# Reading a minibinder's interface with a tail tube protein

A phenylalanine projected from a strand of the target, a tail tube protein from Pseudomonadota, beside a long stretch of backbone available for pairing. A 73-residue minibinder laid two strands along this edge and set its helix against a target helix.

Target sequence: MSSTAYDSYLDDVLAGNITKGDTYYVMLVGSGYTENKGTHTKRSDITSEVSGTGYTAGGQAIVPTFTKDTTNHRVVVTFPQVAWANSTITARKAVYYKRRGGAASADELVCVDDFGADVSTSAGTFTLNATTITINTPA

Starting binder: DYYLEMAQPSITVTDPVNGDDDDEADEVIIVADDDGGGKKRRIRIYRPKTPVTEIFYMTPKQKKKWKKLYKKF

Predicted structure:
């Protein structure tokens, strides 16, 4: 299991294109998607989205928290858990992104988690537990 | 240096036991259904193998912008 931020994420944050008050989503994709952190920048670059009972295209809205930790000189972005109840799906990766409500080509990417295996539900609950991005400064 | 660090999530799946093996799950818990049906549910957990996160170092331009933004948090 591995996680990586898209190279565009930090620049989009710094430019004000991704802010803490924005609408975030997480979507599930199959093993057919191969992430390229250097060249994938928008939701339109994502392929092989999951389909099946209990899953809606585009994934689910998610509300991250932003914590400034002055003791350790960091900002921690925490994406809480999300679940697909009553689902029959198979997923390999989760992609976090900003959803602007228009075209997929306008939606900025955040990060991608590769589960390292295909994970399936059969009339059950698929829970993607919490994850974080930590933005560190020197002590 | 200034950098980003990524944590890895775990995955938890709860569904009926239907004869499939859980060959890639890190933990499997079997729970009896007590409503009289005799069906069992399983909880499968897929965990990060290591706590090691991917690290992205900031360029000088990114550091400069982040210093300003960090003050506003």
């Amino acid at each position: 299991m591995s996680s990586t931020a898209y190279d565009s994420y930090l620049d989009d944050v710094l430019a004000g294109n991704i802010t803490k008050g924005d609408t975030y989503y997480v979507m599930l994709v199959g093993s057919g998607y191969t992430e390229n952190k250097g060249t994938h920048t928008k939701r339109s670059d994502i392929t092989s989205e999951v389909s099946g009972t209990g899953y809606t295209a585009g994934g689910q809205a998610i509300v991250p928290t932003f914590t400034k930790d002055t003791t350790n000189h960091r900002v921690v972005v925490t994406f809480p858990q999300v679940a697909w109840a009553n689902s029959t799906i198979t997923a390999r990766k989760a992609v976090y992104y900003k959803r602007r409500g228009g075209a997929a080509s306008a939606d900025e990417l955040v990060c991608v988690d590769d589960f390292g295996a295909d994970v399936s539900t059969s009339a059950g609950t698929f829970t993607l537990n919490a994850t974080t991005i930590t933005i560190n400064t020197p002590a | 240096d200034y950098y980003l660090e990524m944590a890895q999530p775990s995955i938890t799946v709860t569904d009926p036991v239907n004869g499939d093996d859980d060959d890639e799950a890190d933990e499997v818990i079997i729970v009896a259904d007590d409503d009289g049906g005799g069906k069992k549910r399983r909880i499968r957990i897929y965990r990060p193998k290591t706590p090691v996160t991917e690290i992205f170092y900031m360029t000088p331009k990114q550091k400069k912008k982040w210093k300003k933004l960090y003050k506003k948090f």

All structures and binding effects described here were computed, and none was measured. Each step mutated the current lead, the best design up to that point. Target residues are labelled as such; all others belong to the binder.

## The paired strands and their surroundings

Step 1 placed T14K on the binder, and predicted binding stayed about level with the starting design, which remained the lead. Both residues made a backbone hydrogen bond with target T125, a contact that did not involve the side chain.

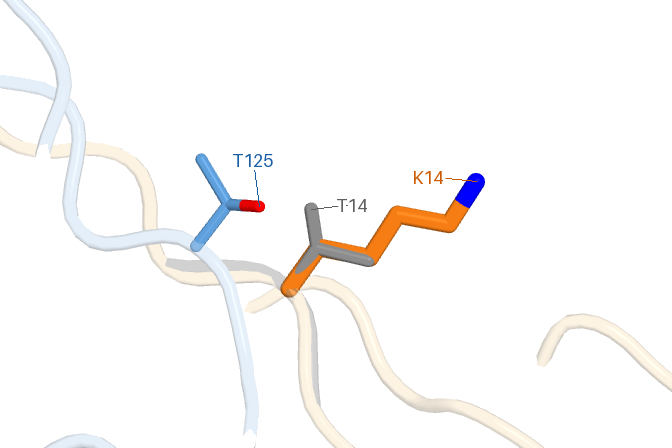
T14K beside target T125, with the old side chain gray, the new one orange and the target blue. The close-ups each come from a single predicted structure, whose polar contacts are dashed; the text counts only contacts that most of the models share.

In step 2, the M6L, R44H and P48V variant was predicted to bind less favorably. L6 lost methionine's contact with target C111, and H44 lost arginine's hydrogen bond to the backbone of target S120, while V48 still touched target M1. The shorter side chains at 6 and 44 may have lacked reach, but neither was tested alone.

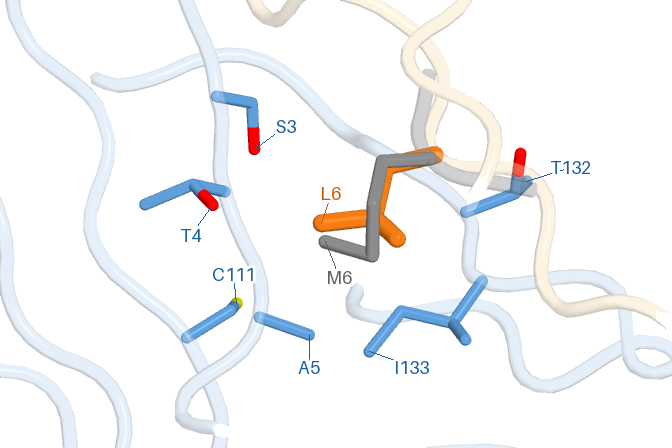
M6L among target S3, T4, A5, C111 and I133.

Swapped into the current lead in step 3, P9A, Q62L and Y70R severely impaired predicted binding. P9 had rested against target D113, L128 and T131, Q62 had hydrogen-bonded to target D11, and Y70 had covered target K68 and V75. The variant could not be placed reliably on the target, so the damage could not be traced.

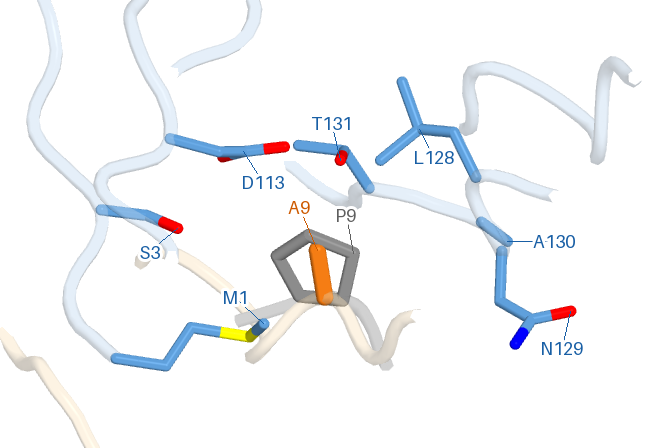
P9A near target D113, L128 and T131.

In step 4, T12I with T14E was computed to be favorable, and the variant became the current lead. Backbone pairing with target T127 and T125 survived, although I12 gave up a hydrogen bond to target N129. Elsewhere, I11 reached target M1 and T53 bonded to the backbone of target S3. Isoleucine suits strands, which may have helped, but neither mutation could be credited separately.

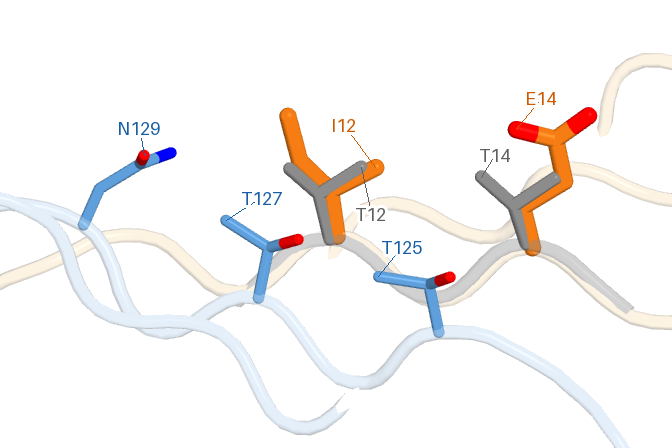
T12I and T14E alongside target T125, T127 and N129.

## Around the target's chain ends and helix

With E54Y in place in step 5, the binder was expected to bind better, and this mutation was carried forward. E54 had formed a hydrogen bond with target T4 and a salt bridge with target K37, whereas tyrosine made no lasting contact. The contacts did not explain the gain.

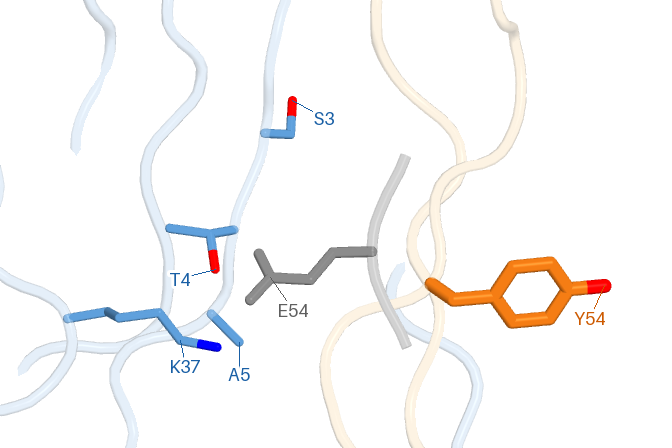
E54Y near target S3, T4, A5 and K37.

Step 6 introduced Y3L, Q8V and F73G, and predicted binding fell sharply. L3 kept its backbone bond to target N136 but stopped packing there, and V8 lost glutamine's hydrogen bonds to target S3. Glycine removed the ring that had lain against target K20, F66 and V75. Any of these losses could have contributed.

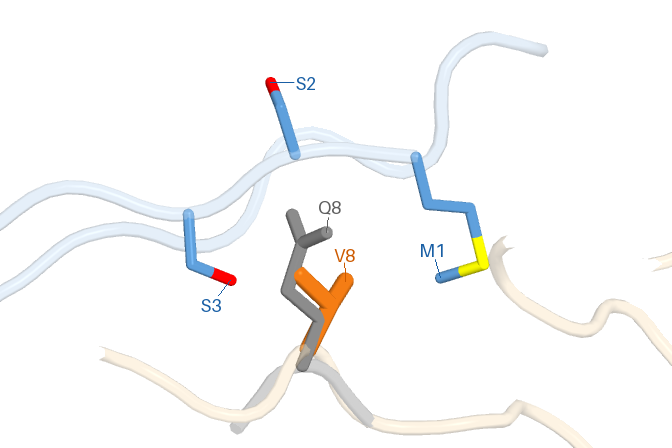
Q8V beside target M1, S2 and S3.

In step 7, the Y2W and Y70D variant was predicted to bind less favorably than the current lead. W2 added a hydrogen bond to the backbone of target P138, and D70 formed a salt bridge with target K68. However, tyrosine's packing against target K68, H73 and V75 disappeared, and perhaps the new polar contacts could not compensate.

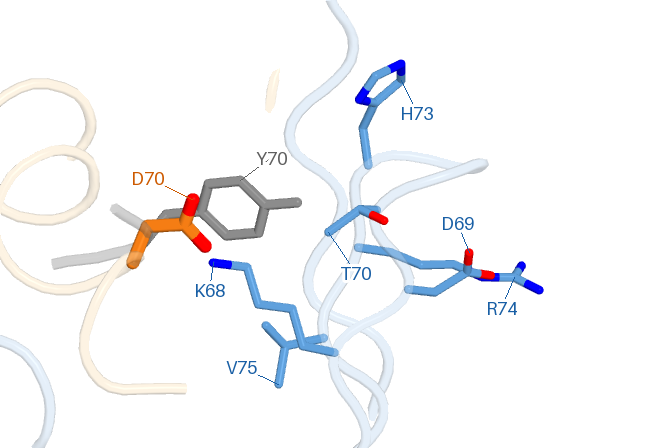
Y70D with target K68, H73 and V75.

Introduced in step 8, L4N, E5N and A7Y greatly weakened modelled binding, leaving no dependable pose. L4 had nestled among target Y9, L10, I133 and I135, while E5 and A7 had paired with target T134 and T132. Asparagine is polar and a poor strand former, so both packing and pairing may have suffered.

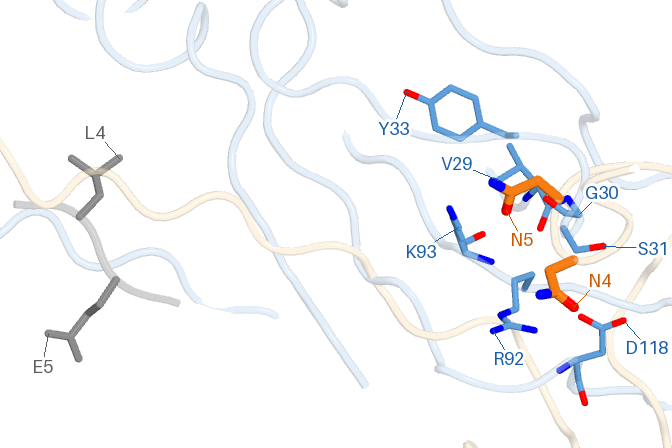
L4N and E5N laid onto the earlier design's pose, with target V29, G30, S31, Y33, R92, K93 and D118 drawn.

In step 9, L4Q with L69M was predicted to be unfavorable. M69 preserved the contacts with target V13 and L14, but Q4 retained only target L10 from leucine's cluster. A polar amide in that hydrophobic patch seemed the likelier cause, though it was not isolated.

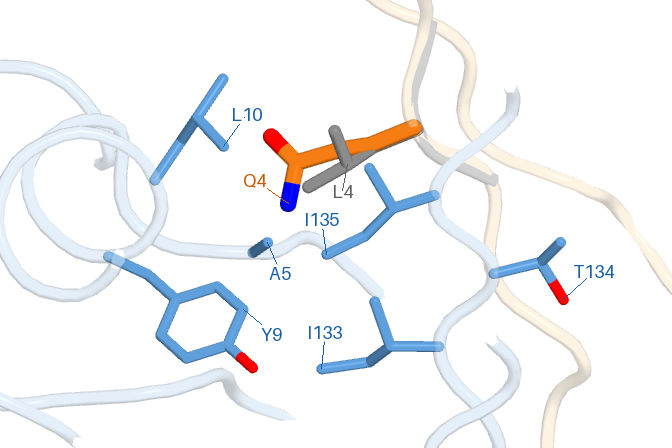
L4Q among target Y9, L10, I133 and I135.

## The target's strand turn and amino terminus

With P16F in step 10, the binder was expected to bind about the same, and the lead stood. Proline had only grazed target S122 and A123, and phenylalanine merely brushed target S122, apparently finding little surface to cover.

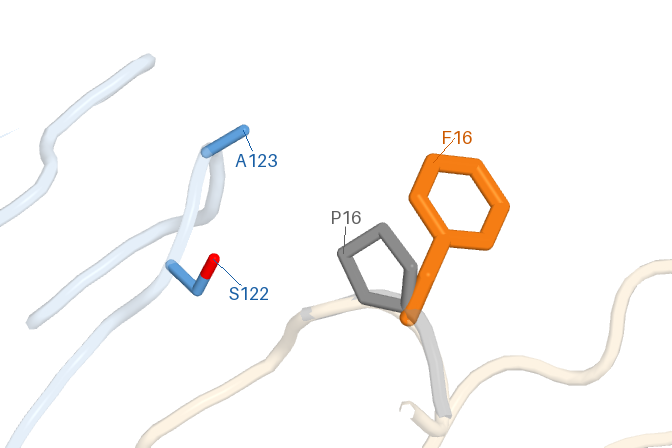
P16F near target S122 and A123.

Step 11 combined Q8K, T53A and F56I; predicted binding was roughly flat, and none was kept. K8 exchanged hydrogen bonds to target S3 for one to the backbone of target M1. A53 settled against target S3, while I56 lost phenylalanine's contact with target L10. Gains and losses may have cancelled.

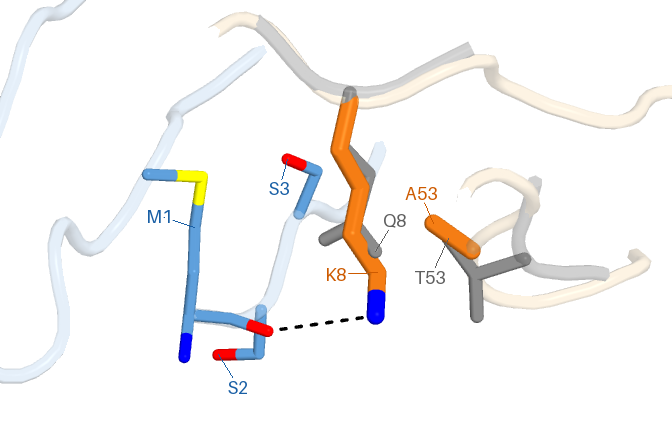
Q8K and T53A beside target M1, S2 and S3.

In step 12, the Q8K, E24G and F56M variant was predicted to bind more favorably and became the current lead. K8 again bonded to target M1, and G24 gave up a contact with target A117. Unlike isoleucine, the flexible methionine stayed against target L10. That might explain the contrast with step 11, but positions 24 and 53 also differed.

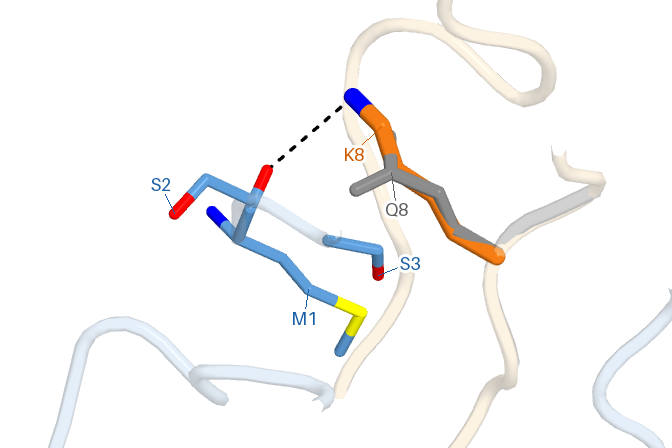
Q8K with target M1, S2 and S3.

## Side chains along the paired edge

Swapped into the current lead in step 13, L4I, I11V and D15E strongly impaired predicted binding. I4 kept leucine's partners, and E15 still bonded to the backbone of target S122. The smaller V11 held target F115 and F126 but lost target V119, a modest change that hardly explained so large a drop.

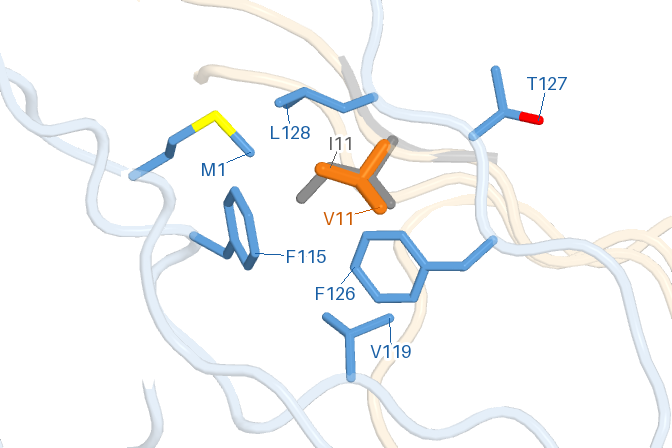
I11V among target F115, V119 and F126.

In step 14, K8Q with V52H was computed to be unfavorable. Q8 kept the hydrogen bond to target M1, and neither residue at 52 touched the target consistently. Elsewhere, I55 lost target T4 and A5 while Y54 gained target S3 and T4. Histidine may have shifted that binder strand, so the result did not establish a need for lysine.

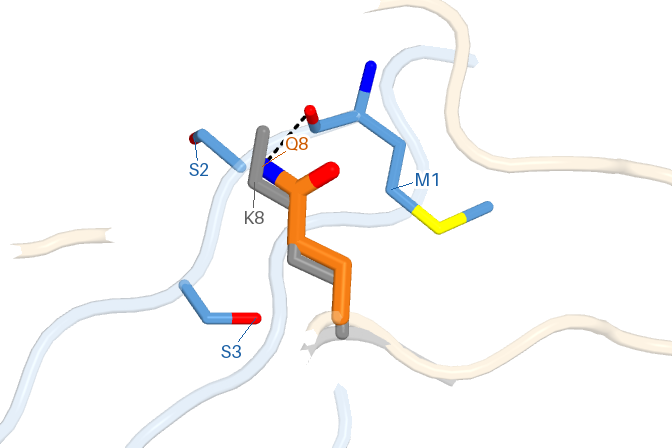
K8Q beside target M1, S2 and S3.

With D15E alone in step 15, the binder was expected to bind worse. The hydrogen bond to target S122 persisted, so the local contacts gave no explanation; the longer side chain may have fitted less comfortably. The greater loss in step 13 suggested that L4I, I11V or both had added a penalty.

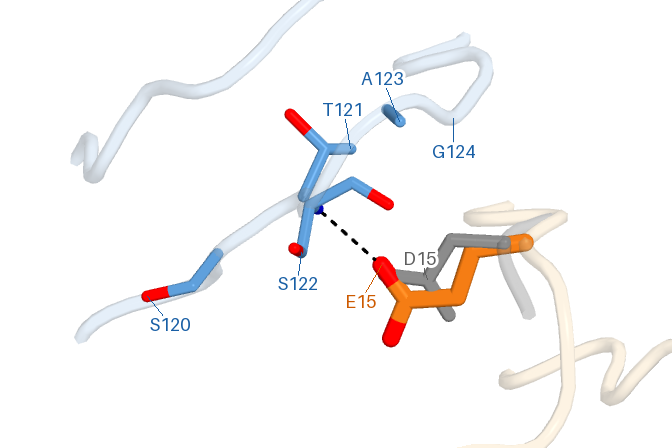
D15E near target T121, S122 and A123.

Step 16 placed L4K on the binder, and predicted binding dropped steeply, with no trustworthy arrangement of the complex. Leucine had sat against target Y9, L10 and I135, where burying a charge was probably costly. This single mutation agreed with the losses in the variants carrying L4N and L4Q.

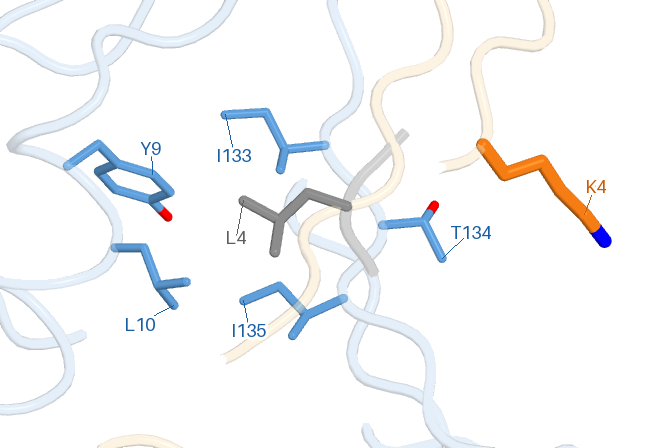
L4K laid onto the earlier design's pose, among target Y9, L10, I133 and I135.

## The interface as a whole

The best design came from step 12. It carried Q8K, T12I, T14E, E24G, E54Y and F56M, had a confidently modelled interface, and was predicted to bind far better than the start.

Final binder: DYYLEMAKPSIIVEDPVNGDDDDGADEVIIVADDDGGGKKRRIRIYRPKTPVTYIMYMTPKQKKKWKKLYKKF

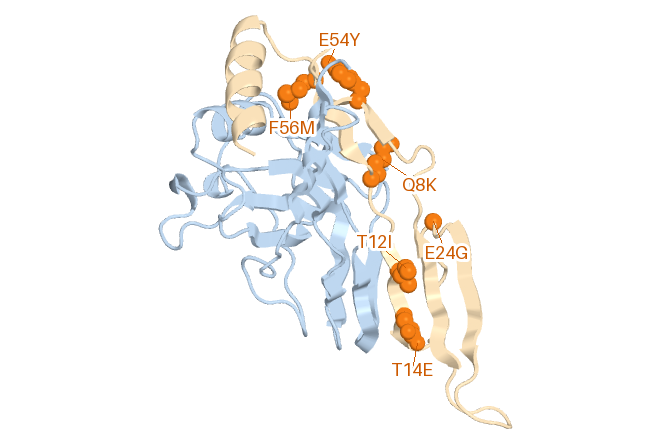
The final complex, with the target pale blue, the binder pale orange and side chains that differ from the start as orange spheres.

The predictions favored a binder that paired its backbone with the target's edge through positions 3, 5, 7, 10, 12 and 14, with hydrophobic side chains in between. The clearest preference was leucine at 4, against target Y9, L10 and I135. M6, P9 and I11 continued that row, and aromatic Y70 and F73 covered target K68 and V75, although support for these came only from combined mutations. M56, W66 and L69 added nonpolar contacts with the target helix.

Around this core, the predictions preferred aspartate to glutamate at 15 and tyrosine to glutamate at 54, and they tolerated the changes tried at 14 and 16. They disfavored variants that put polar or charged residues at 4, trimmed the hydrophobic row, or removed the rings at 70 or 73. A salt bridge alone was a poor guide: predicted binding rose in a variant that lost one and fell in a variant that gained one.